The target was UDP-N-acetylglucosamine pyrophosphorylase from Bacillota.

Target sequence: MDKRTDPIGIGDLFADIPELFLPLFDGAEYPWEILPRIKDLTARLAAGGIDGYTLLRPGVLVGRDVMIAATATIEGTAVIGHGTVLRPGAYLRGGVLIGSGCVIGNSTELKNCLIMDGAQVPHYNYVGDSVLGRKAHMGAGAVCSNLKSDGKNVVVRGTRNYETGLRKVGAFLGDGADIGCGCVLSPGTVVGCGTSVYPLTHLRGVIPPGCIVKRPDNIVKRK

Starting minibinder sequence: GEAEEQARNFMVVLEKVAQDPGYLLYINLQIQRPGSEERIMEFYDLSREQVRELARFVRRLMQ

Folding the sequences together gives this model.
């Protein structure tokens, strides 16, 4: 492991970014840099259309085979990739980019976020101002907290502090990260690729890839 | 029972279709796909008869 570098760069977290979402990452080094760009890209895609997608209303594009429960609510702008399922009570609050094959589950709330292919937020999750990598999974009731209690700009805490310059920053889950049920991820939490987190864990800062988080002070590498 | 739950589910879908033009368009597209009847039955927990009635309702609204 390079002692000088936390593994929180875009390439450390997301290996195969869908072409549709690549403009978010132009010139960006760290994942939080894309958060201010999400709403604009979502609106531009919805206005320009995407081959194979249907415009359901101004600002909302839906791919093939998307299943949308009658009690799901879509507010503001959204682009929803092929095969994604929105379960009863799902609530999209604008600036929501969802890849293919995702599960947005019962009573899950999304805002200003990117959910990449195959990711699942299946049960009463909150994901605001966040980026979830491919096949990332949030267990039931897990939340990405996006606002510090003192209202100050979010700092990502690794081997050094990274100033985001943003007041609202949720979590960044690398590809395949698996967050246990009931976890609370403090603003600016970064979870490396393939890391699993035990239920009912409160996390903050940078969590290395390929680990099992049993408690905040008990992180072990996978074999 | 099962029939009562399916009746409630059916009413919820019908109301959404009637109130939300985007959802109407979405459902219309779903109904047109080959094999969609069973998929809609399973996802919305509706009887076959209810799905056929939904399709008729949607077609009339799309006129």
């Amino acid at each position: 492991m390079d002692k000088r570098t936390d593994p929180i760069g875009i390439g450390d977290l997301f290996a195969d970014i869908p072409e549709l979402f690549l403009p978010l990452f132009d010139g960006a080094e760290y994942p939080w840099e894309i958060l201010p760009r999400i709403k604009d890209l979502t609106a531009r895609l919805a206005a320009g259309g995407i081959d194979g997608y249907t415009l359901l209303r101004p600002g909302v594009l839906v791919g093939r085979d998307v299943m949308i429960a009658a009690t799901a609510t879509i507010e503001g702008t959204a682009v929803i990739g092929h095969g994604t399922v929105l379960r009863p009570g799902a609530y999209l609050r604008g600036g929501v980019l969802i890849g293919s094959g995702c599960v947005i589950g019962n009573s899950t709330e999304l805002k200003n976020c990117l959910i990449m292919d195959g990711a699942q937020v299946p049960h009463y999750n909150y994901v605001g101002d966040s980026v979830l990598g491919r096949k990332a999974h949030m267990g039931a009731g897990a939340v990405c907290s996006n606002l510090k209690s003192d209202g100050k700009n979010v700092v990502v805490r690794g081997t050094r502090n990274y100033e985001t310059g943003l007041r609202k920053v949720g979590a960044f889950l690398g590809d395949g990260a698996d967050i246990g049920c009931g976890c609370v991820l403090s603003p600016g939490t970064v979870v490396g690729c393939g890391t699993s987190v035990y239920p009912l864990t409160h996390l903050r800062g940078v969590i290395p890839p390929g680990c099992i988080v049993k408690r905040p002070d008990n992180i072990v590498k996978r074999k | 029972g099962e029939a009562e739950e399916q009746a409630r589910n059916f009413m919820v879908v019908l109301e959404k279709v009637a109130q939300d033009p985007g959802y109407l368009l979405y459902i219309n597209l779903q109904i047109q796909r080959p094999g969609s009847e069973e998929r809609i039955m399973e996802f919305y927990d509706l009887s076959r008869e209810q799905v056929r009635e939904l399709a008729r309702f949607v077609r009339r609204l799309m006129q």

All structures were computed, and each outcome came from comparing predicted interfaces rather than from measurement.

The first step, Y26N in helix 2 of the binder, gave a predicted loss. Y26 had rested against target L56, V66, M67 and I68 and formed hydrogen bonds to the backbone of V66 and I68. With asparagine, the binder could not be placed reliably. This version of the binder may have depended on the broad surface of the ring, and the starting design remained the current lead.

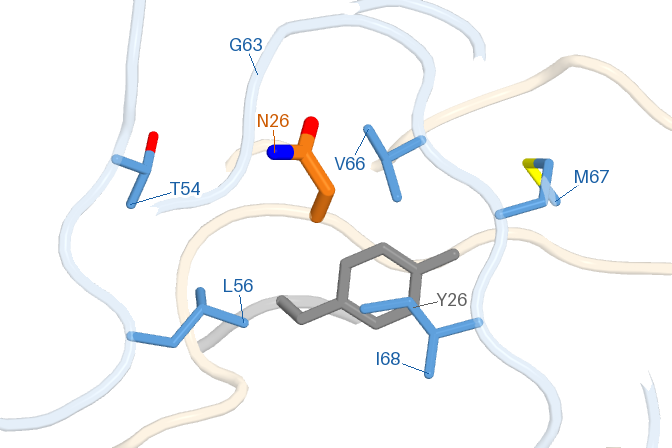
Y26N near target T54, L56, V66, M67 and I68, with the old side chain in gray, the new one in orange and target residues in blue. The close-ups each come from a single predicted structure, whose polar contacts are dashed; some don't hold up in repeat predictions, and the text doesn't count them.

K16R, in helix 1, also produced a predicted loss. The lysine had lain against target A70 and donated a hydrogen bond to the backbone of target A72, whereas the arginine variant had no dependable binding mode. Keeping the positive charge was evidently not enough in this setting, and the swap was dropped.

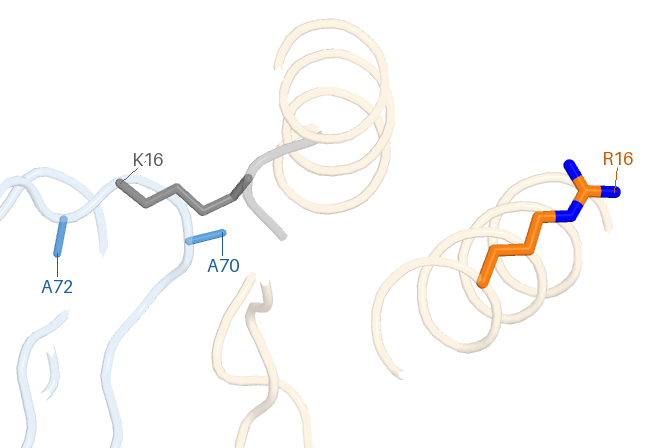
K16R beside target A70 and A72.

S47T, in a binder loop, brought a predicted gain and became part of the current lead. Neither serine nor threonine made a lasting contact with the target. Elsewhere, binder L25 lost its packing against target T54, and binder Q30 lost its hydrogen bond to the backbone of target V66. These contacts did not explain the gain, although the branched threonine might have steadied the loop.

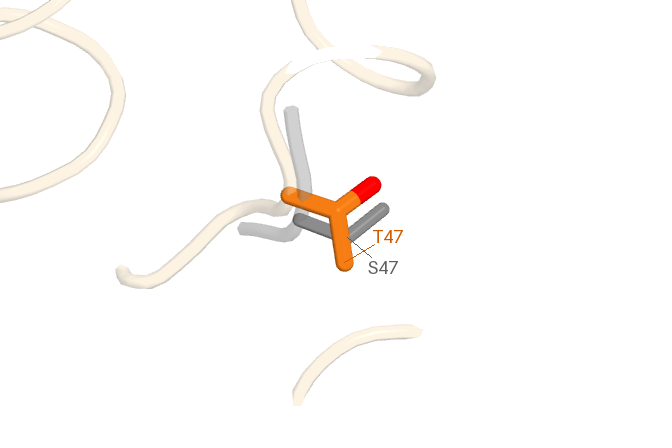
S47T, with no target residue near enough to be shown.

Combining K16L in helix 1 with R33N in a loop led to a large predicted loss. In the current lead, K16 had packed against target A70 and bonded to the backbone of A70 and A72, while R33 had formed a salt bridge with target D65. No convincing complex emerged for the variant. A leucine side chain cannot donate hydrogen bonds and asparagine carries no charge, so either swap could have been responsible. Neither was kept.

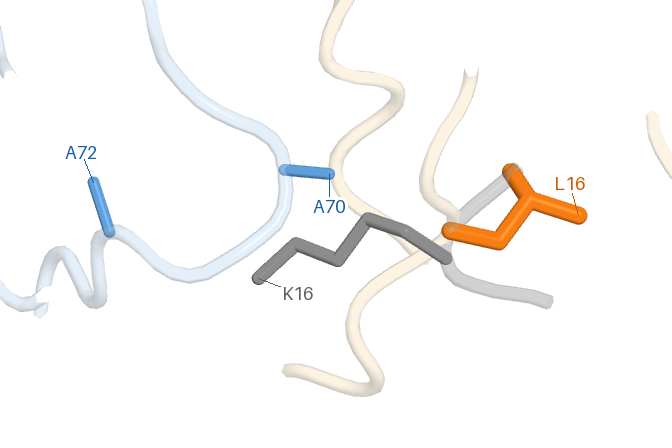
K16L beside target A70 and A72.

The next step paired Y23P with L29Y, both in helix 2, and the predicted loss was large. Y23 had covered target I68, A69 and A70, with hydrogen bonds to the backbone of I68 and A70, and L29 had leaned on target T54. The variant's position on the target was uncertain. Proline removed both ring and hydroxyl and may have altered the helix, while tyrosine added bulk at position 29, but the two effects were not separated.

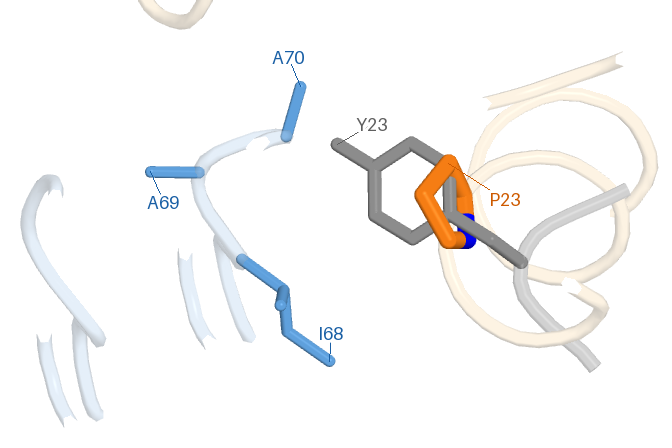
Y23P beside target I68, A69 and A70.

V13I and K16R, made together in helix 1, yielded a predicted gain, and both were carried forward. V13 had only grazed target A70, whereas isoleucine, larger by one carbon, packed against it. R16 kept the hydrogen bonds to the backbone of target A70 and A72 but gave up the lysine's packing on A70. Binder Y44 also gained a contact with target I68. Since K16R alone had been unfavorable in the starting design, its effect seemed to depend on its surroundings. I13 may have taken over the packing on A70, but V13I was never tested alone, and T47 was now present as well.

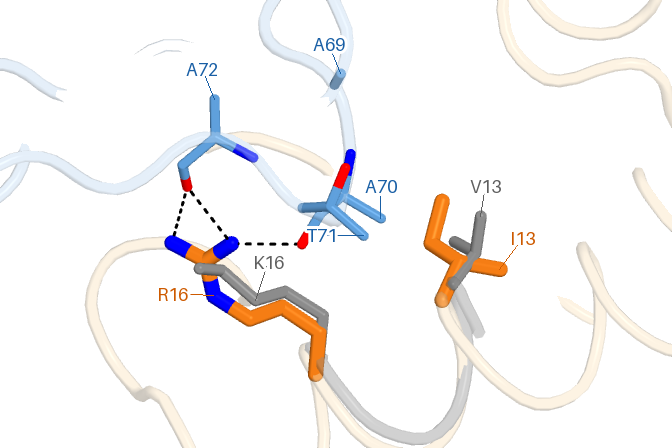
V13I and K16R alongside target A69, A70, T71 and A72.

A large predicted loss followed F43L in helix 3. The phenylalanine had spread across target M67, I68, A69 and V85, and the leucine variant found no well-defined place on the target. Although leucine is also hydrophobic, it probably lacked the reach and flat face needed to cover this nonpolar patch. F43 was retained.

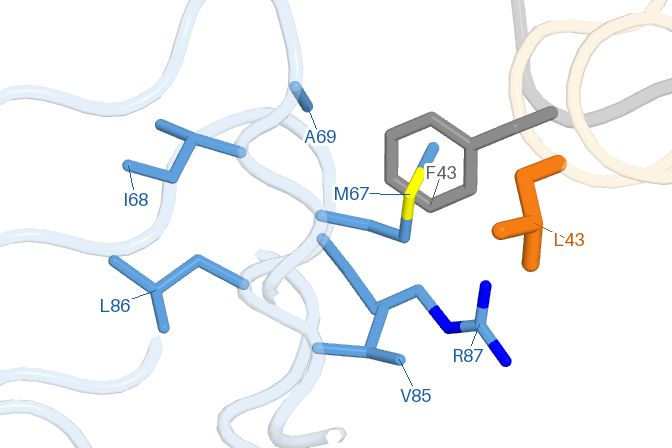
F43L among target M67, I68, A69, V85, L86 and R87.

Y23L in helix 2 likewise caused a large predicted loss. The tyrosine had supplied both packing along target I68 to A70 and hydrogen bonds to that loop's backbone, and without it the complex could not be modelled with confidence. Exposed backbone offers polar groups that a leucine side chain cannot pair with, which suggested that hydrophobic character alone was insufficient here.

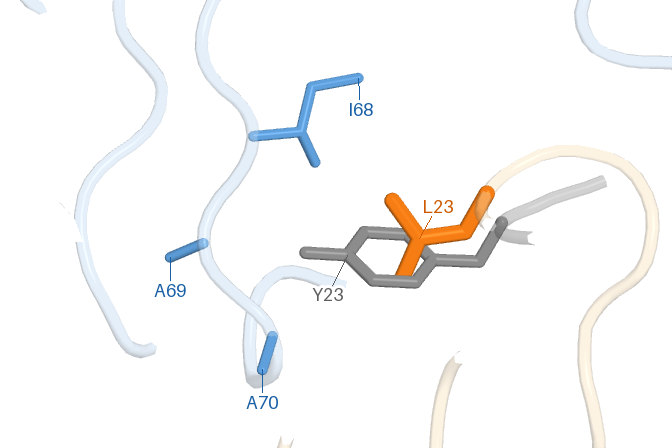
Y23L beside target I68, A69 and A70.

When Y23L was combined with I13S in helix 1, the result was again a large predicted loss. Besides removing the tyrosine, this step put a small polar side chain where isoleucine had met target A70, and no reliable arrangement was found. Y23L had already been very costly alone, so little could be learned about the serine. The current lead was unchanged.

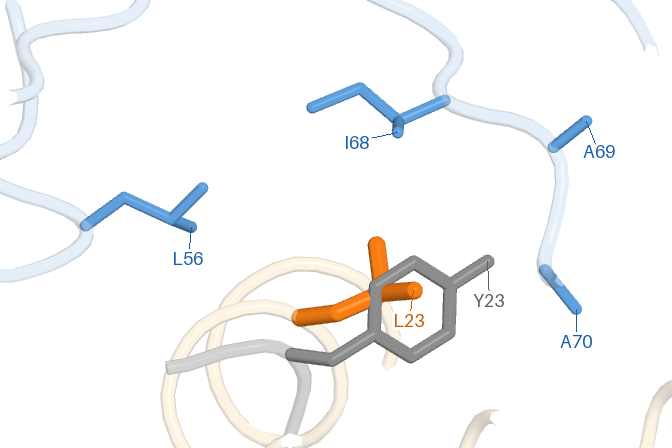
Y23L with target L56, I68, A69 and A70.

Y26N was then made on the current lead, where it delivered a large predicted gain and was adopted. The asparagine kept the packing against target L56 and a hydrogen bond to the backbone of target V66. It gave up the tyrosine's packing on V66, M67 and I68, along with the bond to I68. A short amide is well suited to pairing with exposed backbone and may have let helix 2 sit more comfortably, though the contacts alone did not account for the gain. The same swap had been a loss in the starting design, so its value apparently depended on one or more of I13, R16 and T47.

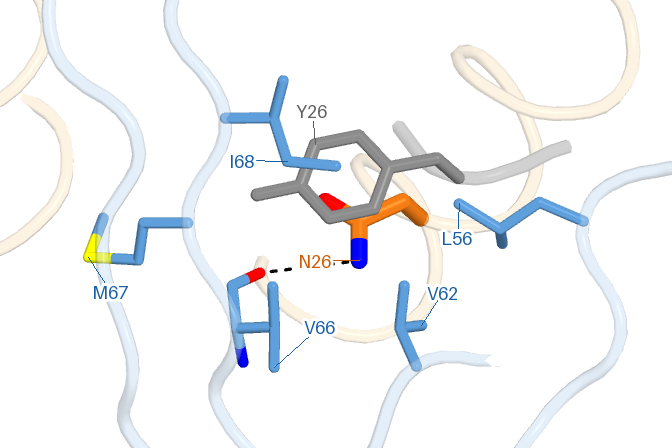
Y26N among target L56, V62, V66, M67 and I68.

I40F in helix 3, together with E49A in helix 4, resulted in a large predicted loss. I40 had made only a glancing contact with target M67, and E49 had no consistent partner on the target. The variant could not be positioned with any certainty. Lost contacts offered little explanation, and this step could not distinguish crowding by the new ring from an effect of removing the charge.

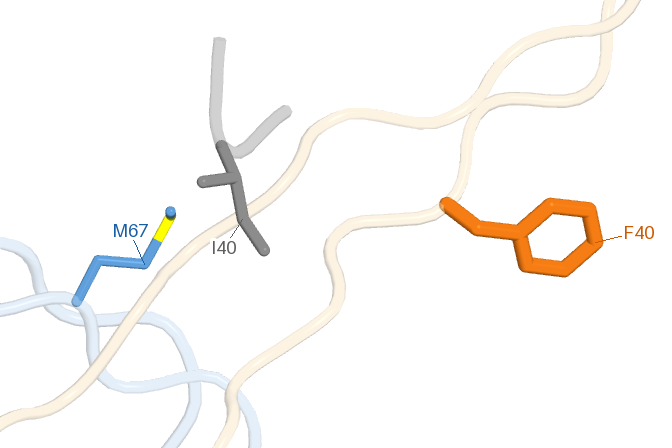
I40F beside target M67.

Y23F in helix 2 came out as a predicted loss. The phenylalanine ring still lay against target I68, A69 and A70, but the hydrogen bonds to the backbone of I68 and A70 disappeared with the hydroxyl. The setback was milder than that of leucine on an earlier lead, suggesting that the ring helped seat the binder and the hydroxyl added a further contribution. Tyrosine stayed.

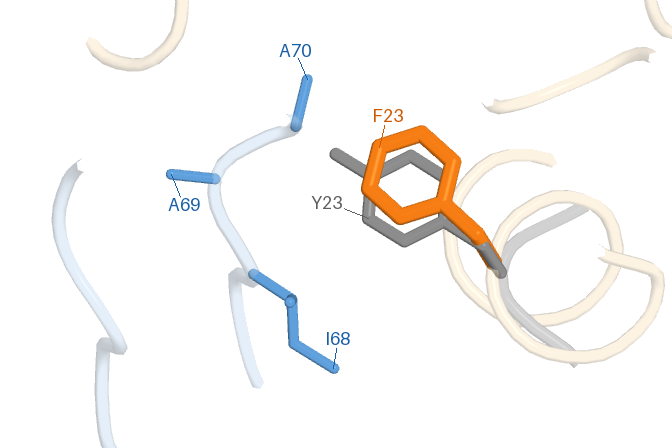
Y23F beside target I68, A69 and A70.

For Y44F in helix 3, the predicted loss was large. Y44 had bonded to the backbone of target I68 and packed against I68 and A69. In the variant, the binder was modelled in a different position, where F44 met target Y198 and P199 and made a backbone hydrogen bond with Y198. The hydroxyl therefore seemed important for holding the binder at the original site, and the swap was discarded.

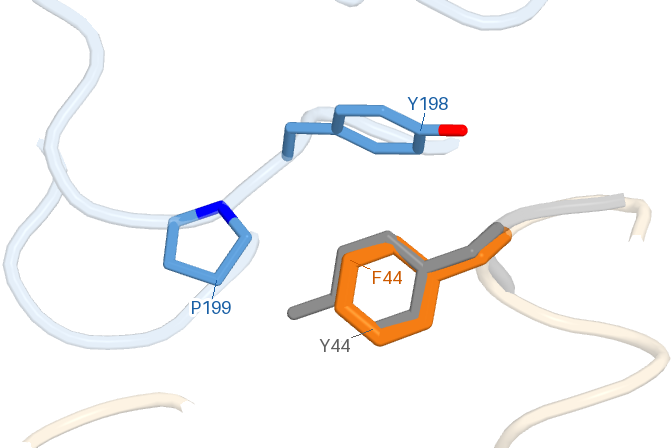
Y44F with target Y198 and P199.

M11E in helix 1 also incurred a large predicted loss. M11 had no persistent contact with the target, yet the glutamate variant lacked a credible binding mode. The interface contacts gave no reason for this. One possibility was that methionine supported the packing of the binder's own helices, where a charge would be poorly tolerated.

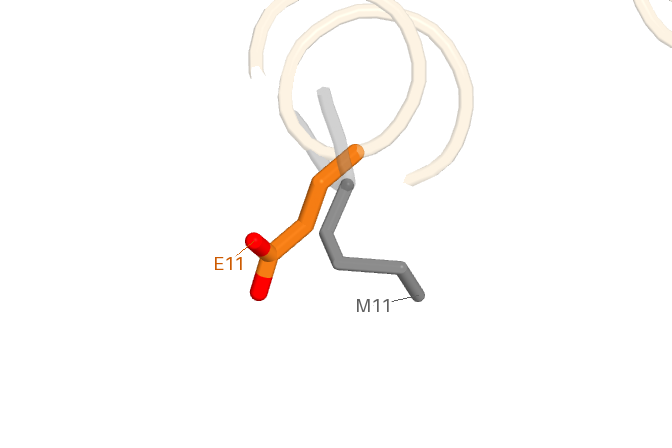
M11E, with no target residue close enough to appear.

V12A, also in helix 1, left the prediction essentially unchanged. Valine had brushed target A70 and T71, and alanine still brushed A70. Binder I13 no longer packed on target A70, nor binder Y44 on target A69, without an evident cost. Position 12 appeared peripheral, and the current lead kept its valine.

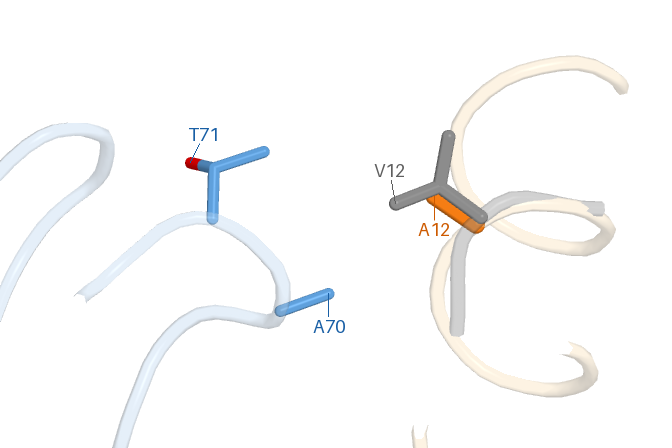
V12A beside target A70 and T71.

On its own, I40F gave a large predicted loss. The light contact of I40 with target M67 gave way to a complex with no settled arrangement, so E49A had not been needed for the earlier setback. The bulkier ring may have crowded the interface or disturbed helix 3, which also carried F43 and Y44.

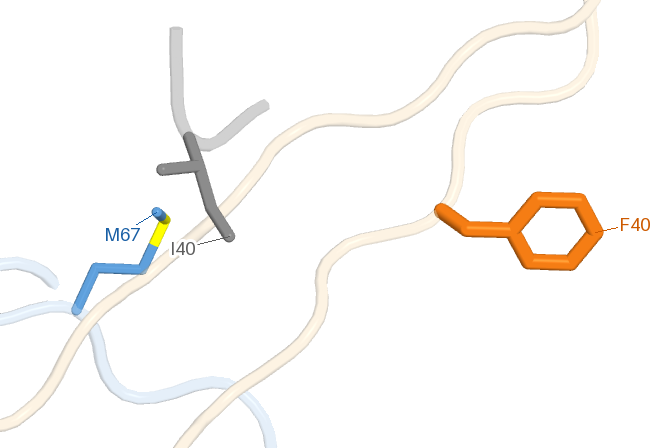
I40F next to target M67.

Pairing I40F with Y44F in helix 3 produced another large predicted loss. The residues replaced had skimmed target M67 and engaged target I68 and A69, respectively, and the double variant could not be placed reliably. Each swap had been damaging alone, and there was no sign that one compensated for the other.

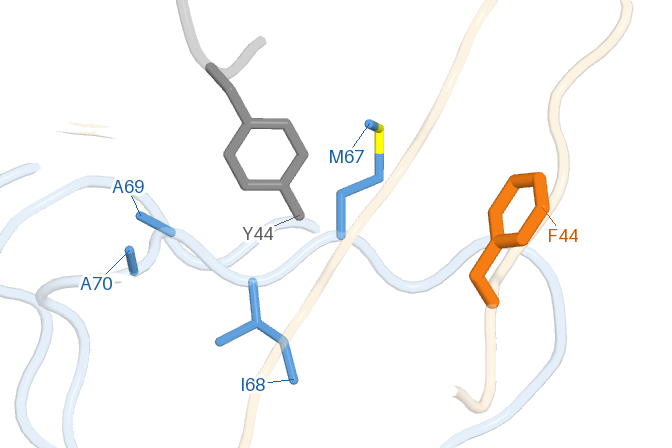
Y44F near target M67, I68, A69 and A70.

F43Y in helix 3 registered a large predicted loss. F43 had nestled against target M67, I68, A69, V85 and R87, whereas the tyrosine variant had no trustworthy placement. The added hydroxyl may have clashed or been buried without a partner. Together with F43L, this pointed to a site that closely matched the size and nonpolar character of phenylalanine.

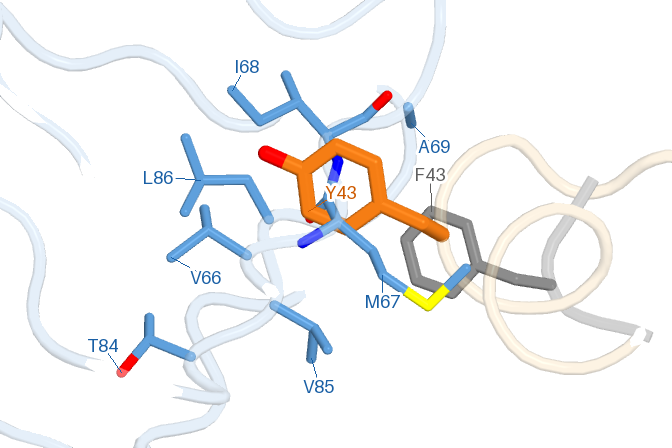
F43Y among target M67, I68, A69, T84, V85 and L86.

The best design overall carried V13I, K16R, Y26N and S47T. It represented a large predicted gain over the start, and its interface was modelled with confidence.

Final sequence: GEAEEQARNFMVILERVAQDPGYLLNINLQIQRPGSEERIMEFYDLTREQVRELARFVRRLMQ

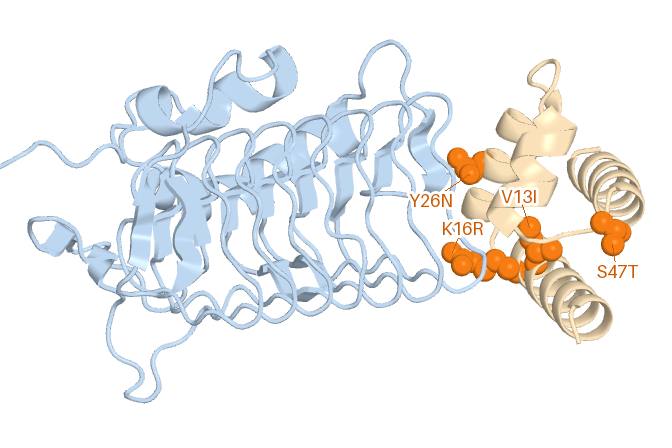
The final complex, with the target in pale blue, the binder in pale orange and the side chains that differ from the start as orange spheres.

On this target, the predictions favored a binder that formed hydrogen bonds to the exposed loop backbone from V66 to A72 while covering the nonpolar side chains nearby. Binder Y23 and Y44 did both, and each needed its hydroxyl. Binder position 43 had the opposite preference, with phenylalanine favored over tyrosine and leucine against target M67 to A69 and V85. A short amide at position 26 and arginine at position 16 supplied further backbone bonds, but both were favored only in the company of other swaps, the arginine having arrived with isoleucine at position 13. Around this core, binder L25 and L29 covered the target strand at T54, binder Q30 lay against target M67, and binder R33 paired with target D65, although none of these was tested singly. The predictions argued against removing the rings at binder positions 23 and 43, placing phenylalanine at position 40, or introducing glutamate at position 11.